Recognition of a bacterial HEPN domain by a minibinder

The binder covers a largely helical surface of a bacterial HEPN domain-containing protein. Tryptophan, phenylalanine and tyrosine side chains offer nonpolar packing there, while aspartate, glutamine, arginine and the histidines of a loop offer polar partners.

Target sequence: MDREEYERWLAQAKHTLASAERDAEEGDYDWASFKAQQAGEYALKGLLRGLGQAAHGHSLKRLLSVLEGTGVAIPPELLESAQELDIHYVPARYPDAYPEGSPFEFYNAKRAREALEAARRILTWVEDAWRAL

Starting binder, 92 residues: SNYNFKSAEEFLEFMKKFAEEFLKKLVGKEGFTDEDFEEFLKVVKKNKDGPDVKLYLKYILLRKFPGVEDIFDEYDEIDLEVFEEIHKKLKQ

Co-folded model of the target and the binder:
Amino acid sequence: MDREEYERWLAQAKHTLASAERDAEEGDYDWASFKAQQAGEYALKGLLRGLGQAAHGHSLKRLLSVLEGTGVAIPPELLESAQELDIHYVPARYPDAYPEGSPFEFYNAKRAREALEAARRILTWVEDAWRAL
Amino acid sequence: SNYNFKSAEEFLEFMKKFAEEFLKKLVGKEGFTDEDFEEFLKVVKKNKDGPDVKLYLKYILLRKFPGVEDIFDEYDEIDLEVFEEIHKKLKQ
């Protein structure tokens, strides 16, 4: 296991999440949601690289699938969090994720808060999973 | 179309020019002023290998240029190779 690689990526995830929380407080909801996805990505990549696994791509759902292939159990609520956050990486890829004719409502305080909560769940889960190794 | 920069300062000058136009349009600030740009340069200089600069550029590119996400699917981080591929795609 590569603790140094894990710690480097997790520090990046925490820094990014803190930045996302500030963006949301300042009303920058699109920014906050994007950074929340990036924080989750960095956290999952940190766990994978700490396990000596390949960690490529930007889909949290895909990264969780690679983790599951190593024998790590993935809680259903974590998959839901990953699916939500993946919308914020490239929203155009997930047209079913927001109502037609209401694209401006996609980036609001509620949506940003949900993204931050999803990122926190992933980051906390990653930390717990690492400690259990 | 080659992005071989001789120094980090040359790369930052290129990014200054690239970001000035896009920052004014994407952040929605009324008149992206010289002061706003100086603040951006401080972020770039302080974090030239840090996540905030790369996240800012990544955000702009993914939101502004539909289809560029295919390039990011192939690359995990922004570097000169990724930027060359994005530049080629923008010329289409």

The binder's third helix lies against target W31, F34, Q38 and Y89 and makes polar bonds to target D30. Its fourth helix and the following loop reach target V90, R93 and the stretch from H56 to H58. All structures and binding effects described here come from computation, not experiment. Each variant is compared with the parent sequence, the best design up to that point, and its mutations are kept only if it ranks higher.

L55E+Y56L changes two neighbors in the binder's third helix, where L55 rests on target Q38 and Y56 on target W31. The variant ranks lower, and its position on the target becomes uncertain. A charge at a packing site and the loss of an aromatic ring could each be costly, but their effects cannot be separated.

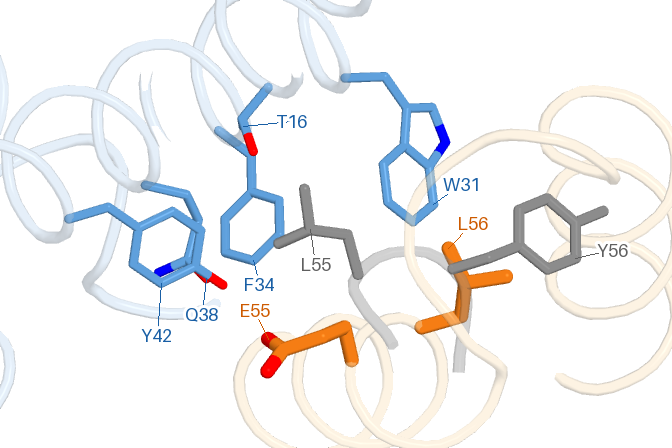
L55E+Y56L, with old side chains in gray, new ones in orange, and target residues including W31, F34 and Q38 in blue. Each close-up shows one of several predicted models, with close polar atoms joined by dashes; a bond that most other predictions lack is treated as absent in the text.

E69D shortens a glutamate in the binder's fourth helix that lies against target V90 and R93. Predicted affinity is lower, and no reliable binding arrangement emerges. Since the charge is unchanged, the cause may be aspartate's shorter reach or its weaker tendency to form a helix.

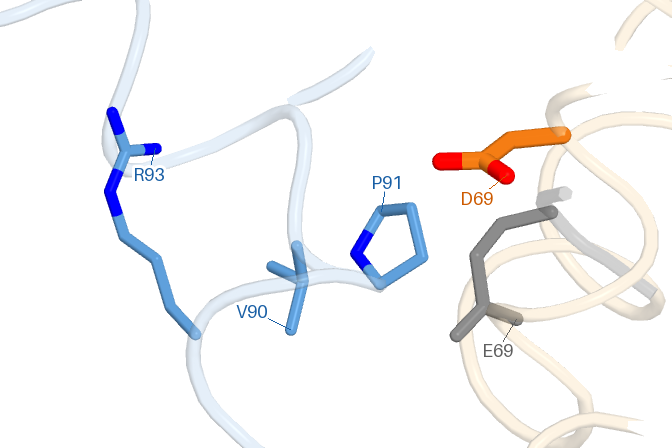
E69D beside target V90, P91 and R93.

In K58S+Y59A+E77K, the original K58 lies on target F34 and Y89 and hydrogen-bonds to Q38. Binder Y59 covers target W31 and F34 and hydrogen-bonds to D30, while binder E77 grazes target W9. The variant comes out behind in the prediction, without a well-defined complex. Cutting back two central side chains probably removes needed packing, though the charge reversal may contribute.

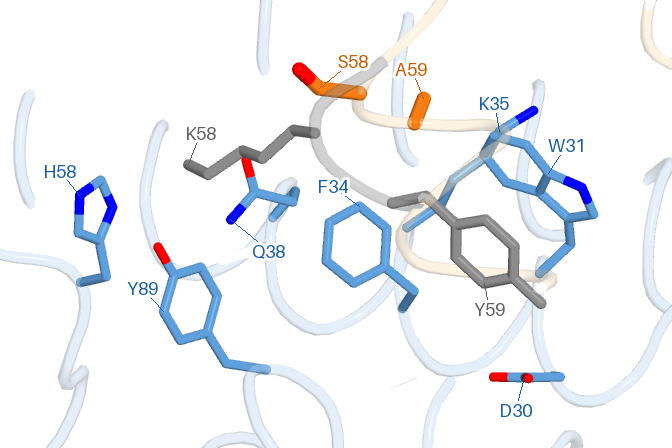
K58S+Y59A laid onto the parent's pose, with target D30, W31, F34, Q38 and Y89.

L62A trims a leucine of the binder's third helix that sits against target F34 and Y89. The predicted effect is negative, and the binder can no longer be placed with confidence. Alanine is probably too small to fill the space beside these rings.

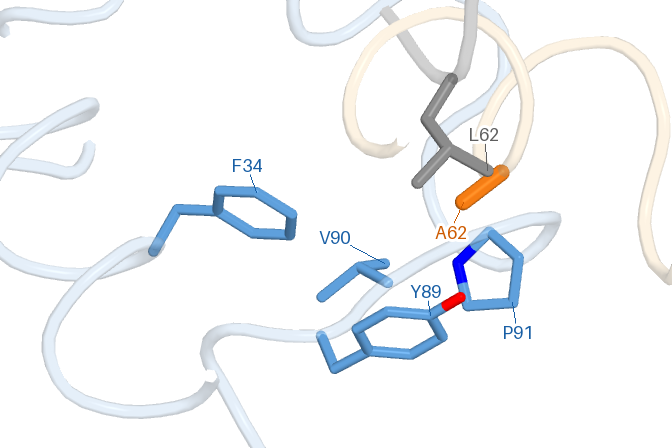
L62A beside target F34, Y89, V90 and P91.

P51N+I78L+I86V alters the binder's third helix, a loop and the fifth helix, at residues with no consistent target contact. This variant ranks higher and becomes the parent sequence. N51 hydrogen-bonds to target Q12 and T16 and leans on H15, and L78 settles against target R8, W9, Q12 and Y42. Binder D52 also gains a hydrogen bond to target S19 and a salt bridge to K35, while V86 makes no lasting contact. The wider interface plausibly explains the gain, though no single mutation can be credited.

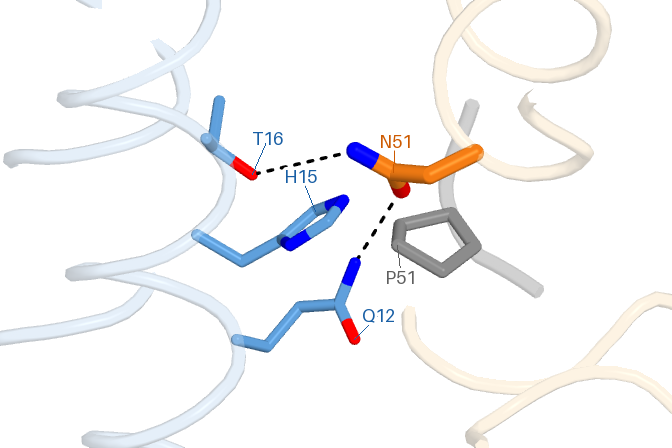
P51N beside target Q12, H15 and T16.

K54M+E69W replaces two charged binder residues that, in the new parent, only brush target Q12 and Y89, respectively. Predicted affinity is higher, and both mutations are carried forward. The binder shifts, W69 lies against target Y89 and P91, and binder K58 and F72 gain contacts with target H58. M54 has no regular partner. A broad indole suits tyrosine and proline rings and may account for the improvement, although methionine could help indirectly.

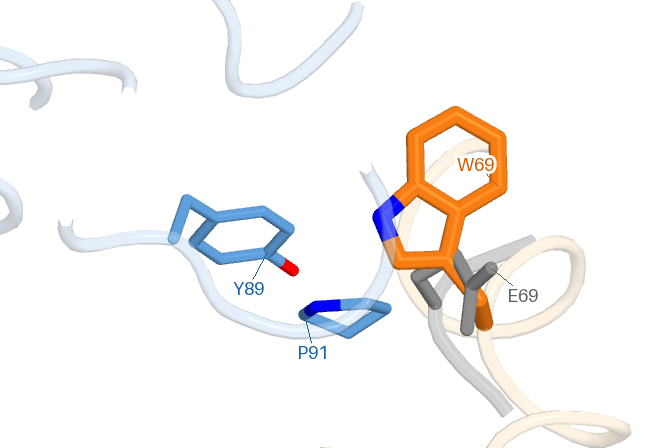
E69W beside target Y89 and P91.

D49F replaces a binder loop aspartate that touches and hydrogen-bonds to target H15. The variant ranks far lower. The phenylalanine finds no stable contact, and the binder shifts. The site appears to reward a short hydrogen-bonding side chain, a role that a nonpolar ring cannot fill.

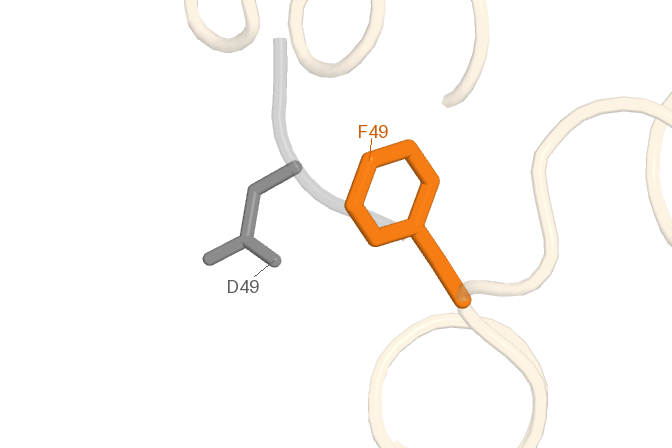
D49F, with the parent binder laid onto the new pose and no target residue near enough to draw.

D73L+D76Q removes two binder carboxylates. D73 only skims target G57 and H58, whereas D76 forms a salt bridge with target R49 and a hydrogen bond with H56. The predicted effect is strongly negative. In the shifted complex, L73 has no steady partner, Q76 merely grazes target H58, and binder F72 loses its hold on that histidine. The lost polar bonds of D76 are a likely cause, though both mutations may matter.

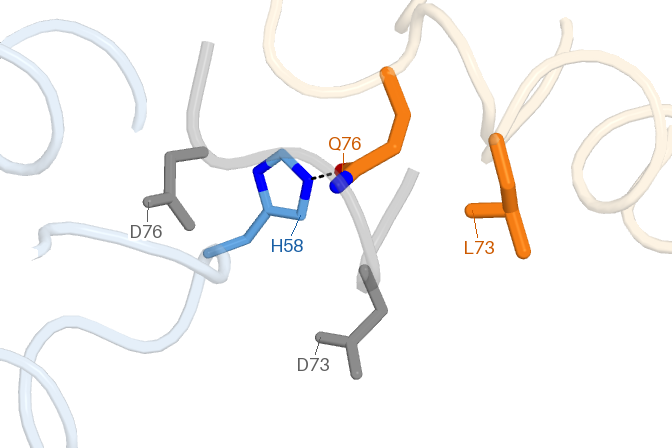
D73L+D76Q near target H58, with the parent binder laid onto the new pose.

R63Y+Y75W+D76A changes the same aspartate and two binder residues that are lightly engaged in this parent: R63, near target F34, H88, V90 and Y107, and Y75, near target K45 and H58. It comes out far behind in the prediction, with no dependable placement. Alanine cannot reproduce the bonds of D76, and the new rings may also be hard to accommodate.

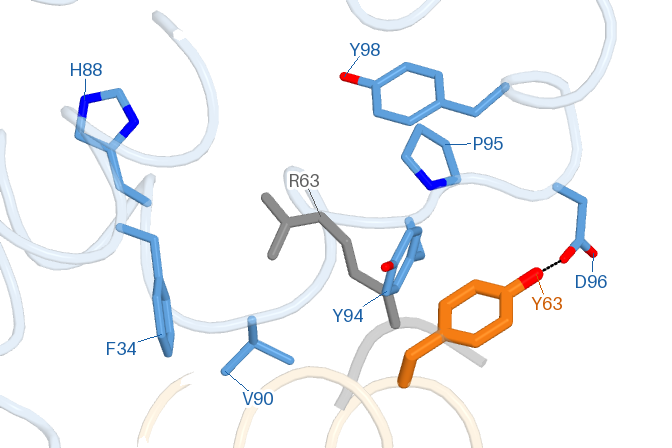
R63Y among target residues including F34, H88 and V90.

L62W+W69V+Y75V redistributes bulk. Binder L62 rests on target F34 and Y89, W69 rests on target Y89 and P91, and Y75 lightly meets target K45 and H58. Predicted affinity is much lower. W62 keeps the leucine's partners and adds a backbone hydrogen bond to target A92, but neither valine engages, and binder K58 loses target H58 and Y89 as the complex shifts. Crowding at position 62 and lost packing at 69 are both plausible causes.

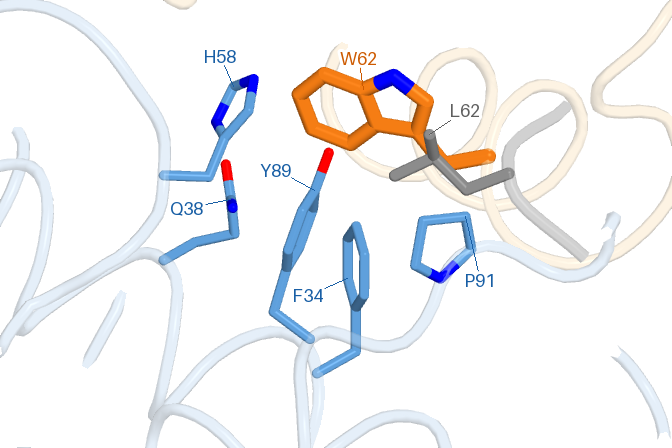
L62W beside target F34, Q38, H58, Y89 and P91.

K58A+D73R replaces the binder lysine that lies across target F34 and Y89 and hydrogen-bonds to Q38 and H58, along with the aspartate that skims target G57 and H58. The variant ranks far lower and has no clear binding mode. Lysine offers both a hydrocarbon stem and a polar tip, and losing them probably hurts. The charge reversal at binder position 73 may add to the cost.

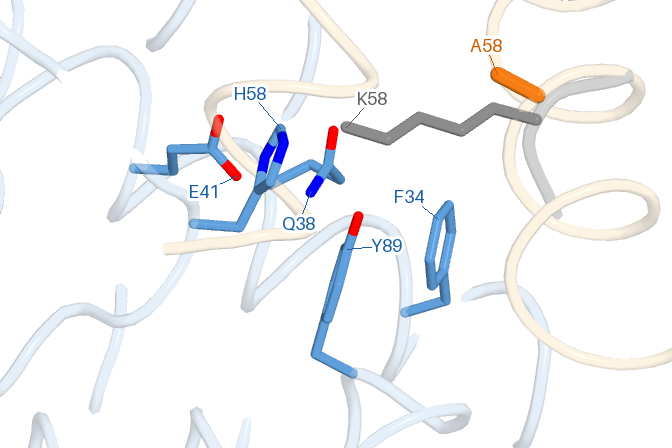
K58A laid onto the parent's pose, with target F34, Q38, E41, H58 and Y89.

L55A+K58M changes that lysine again, together with the binder leucine resting on target Q38. The predicted effect is large and negative, and the bound arrangement is uncertain. Methionine keeps a long nonpolar chain but lacks the amino group, so the lysine's hydrogen bonds may matter. The shortened leucine could equally be responsible.

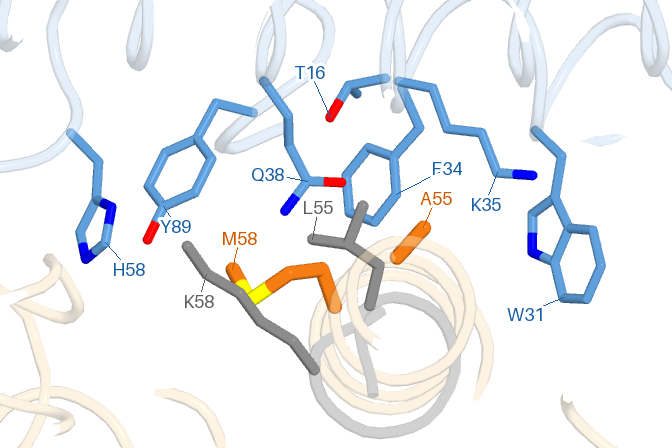
L55A+K58M among target residues including W31, F34, Q38 and Y89.

D76Q alone changes the binder aspartate that bonds to target R49 and H56. Predicted affinity is lower. Q76 keeps neither bond and only brushes target H58, and the binder moves, giving up contacts at K58 and F72 while gaining some at N51. Glutamine is polar but longer and neutral, which suggests that the site depends on aspartate's charge, its length or both.

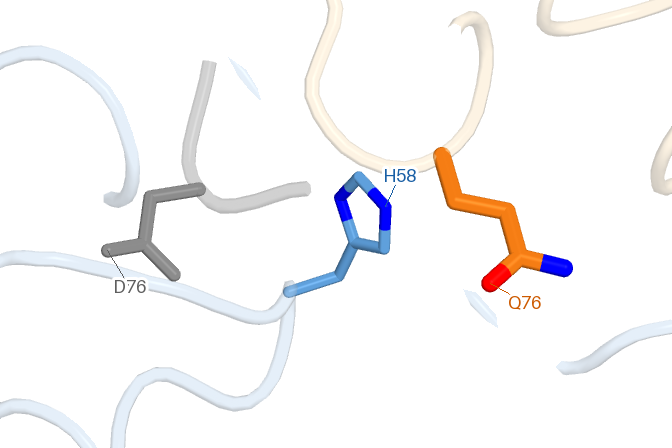
D76Q near target H58, with the parent binder laid onto the new pose.

D76F puts an aromatic ring in place of the same partner of target R49 and H56. This variant falls far behind in the prediction, and no convincing complex forms. Phenylalanine's side chain can make neither a salt bridge nor a conventional hydrogen bond, and its bulk probably fits this polar site poorly.

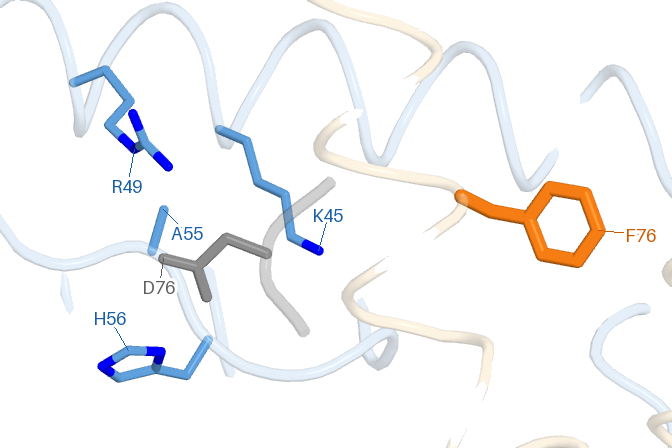
D76F laid onto the parent's pose, with target K45, R49, A55 and H56.

P66L replaces a proline in the binder's fourth helix that has no persistent target contact. It ranks far lower, with the binder's placement unresolved. Contacts do not explain this result. The proline may help set the backbone geometry between the third and fourth helices.

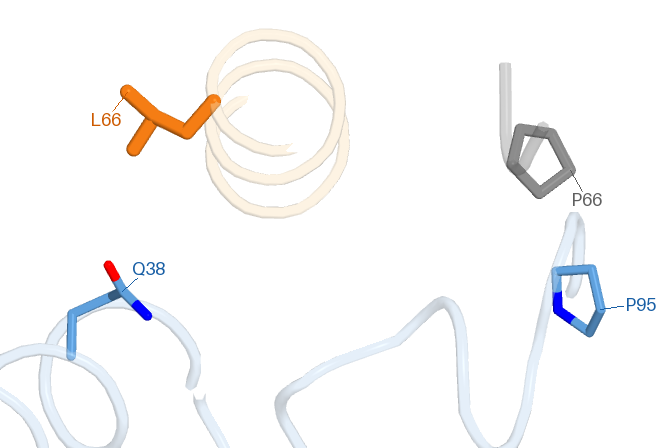
P66L laid onto the parent's pose, with target Q38 and P95.

N47S changes a binder loop residue that also has no persistent target contact. The variant comes out far ahead in the prediction and becomes the parent sequence. S47 does not engage the target either. Elsewhere, binder L55 gains packing against target W31 and K35, and binder E77 no longer sits near the like charge of target E5. However, binder D52 approaches target D23, and contacts with target H58 are lost. The effect seems indirect, perhaps a change in loop shape that seats the third helix better.

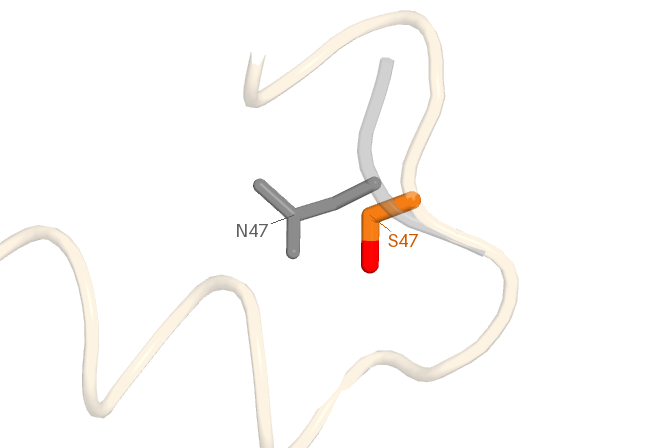
N47S, with no target residue near enough to draw.

D49M+Y56T replaces the binder aspartate bonded to target H15 and the tyrosine lying on target W31. Predicted affinity is much lower. T56 still touches W31, but M49 has no stable partner, binder D52 loses its salt bridge to target K35, and binder L55 leaves W31. As with D49F, losing the bond to H15 is a likely cost, although the smaller threonine may share the blame.

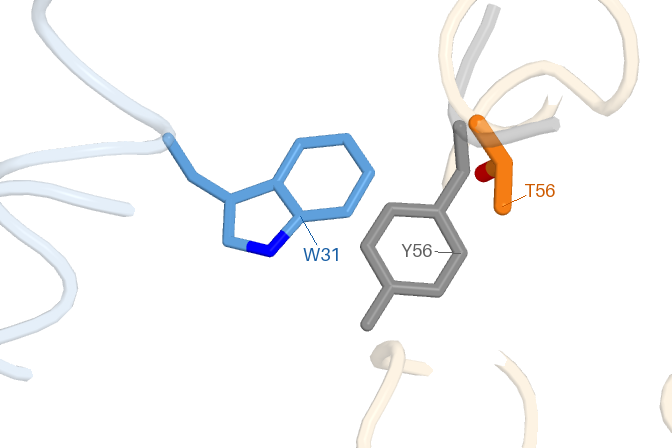
Y56T beside target W31.

In Y56W+F72Q+D76N, the original Y56 lies on target W31, F72 grazes target Y89, and D76 hydrogen-bonds to target H56 and makes a backbone hydrogen bond with K45. The variant ranks far lower. W56 stays on W31 and Q72 meets target H58, but the binder shifts and N76 ends up against target W9. Because asparagine is close to aspartate in size, this fits a need for negative charge at position 76, without isolating it.

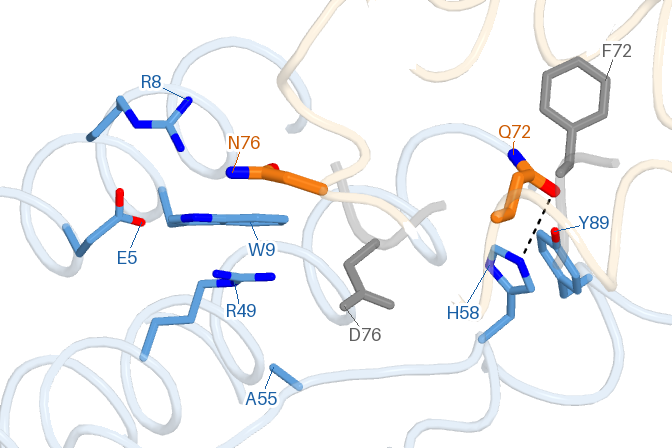
F72Q+D76N among target residues including W9, R49, H58 and Y89.

The best design overall carries N47S+P51N+K54M+E69W+I78L+I86V. It ranks far higher than the starting binder, and its interface is predicted with confidence.

Final binder: SNYNFKSAEEFLEFMKKFAEEFLKKLVGKEGFTDEDFEEFLKVVKKSKDGNDVMLYLKYILLRKFPGVWDIFDEYDELDLEVFEEVHKKLKQ

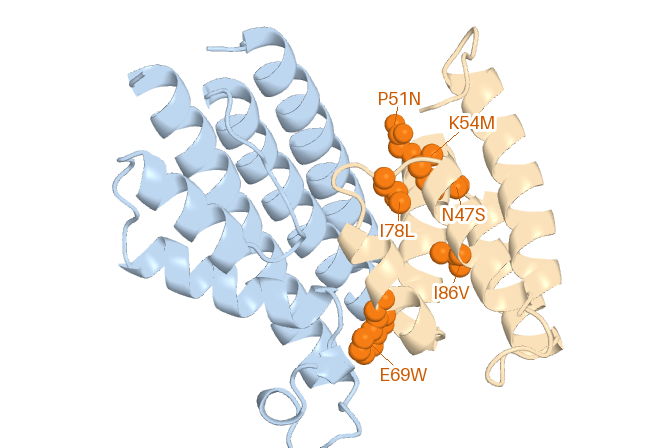
The final complex, with the target in pale blue, the binder in pale orange and side chains that differ from the start as orange spheres.

The predictions favor a binder helix that covers target W31, F34 and Y89 with substantial side chains: leucines at 55 and 62, tyrosines at 56 and 59, and a lysine at 58 that also hydrogen-bonds to target Q38. Binder Y59 and R63 supply polar partners for target D30. Tryptophan at 69, favored together with methionine at 54, extends the packing to target V90 and R93 in the final model.

Around this core, the favored design uses acidic side chains. Binder D49 pairs with target H15 and D76 with target H56, and single mutations support both. The salt bridges from binder D52, D73 and E77 to target K35, R93 and R8, respectively, rest mainly on the modelled structure. Away from direct contact, the predictions favor serine at 47 and proline at 66, and they support N51, L78 and V86 only as a group. They disfavor trimming the core side chains, placing nonpolar residues at 49, and replacing the aspartate at 76 with neutral residues, even polar ones.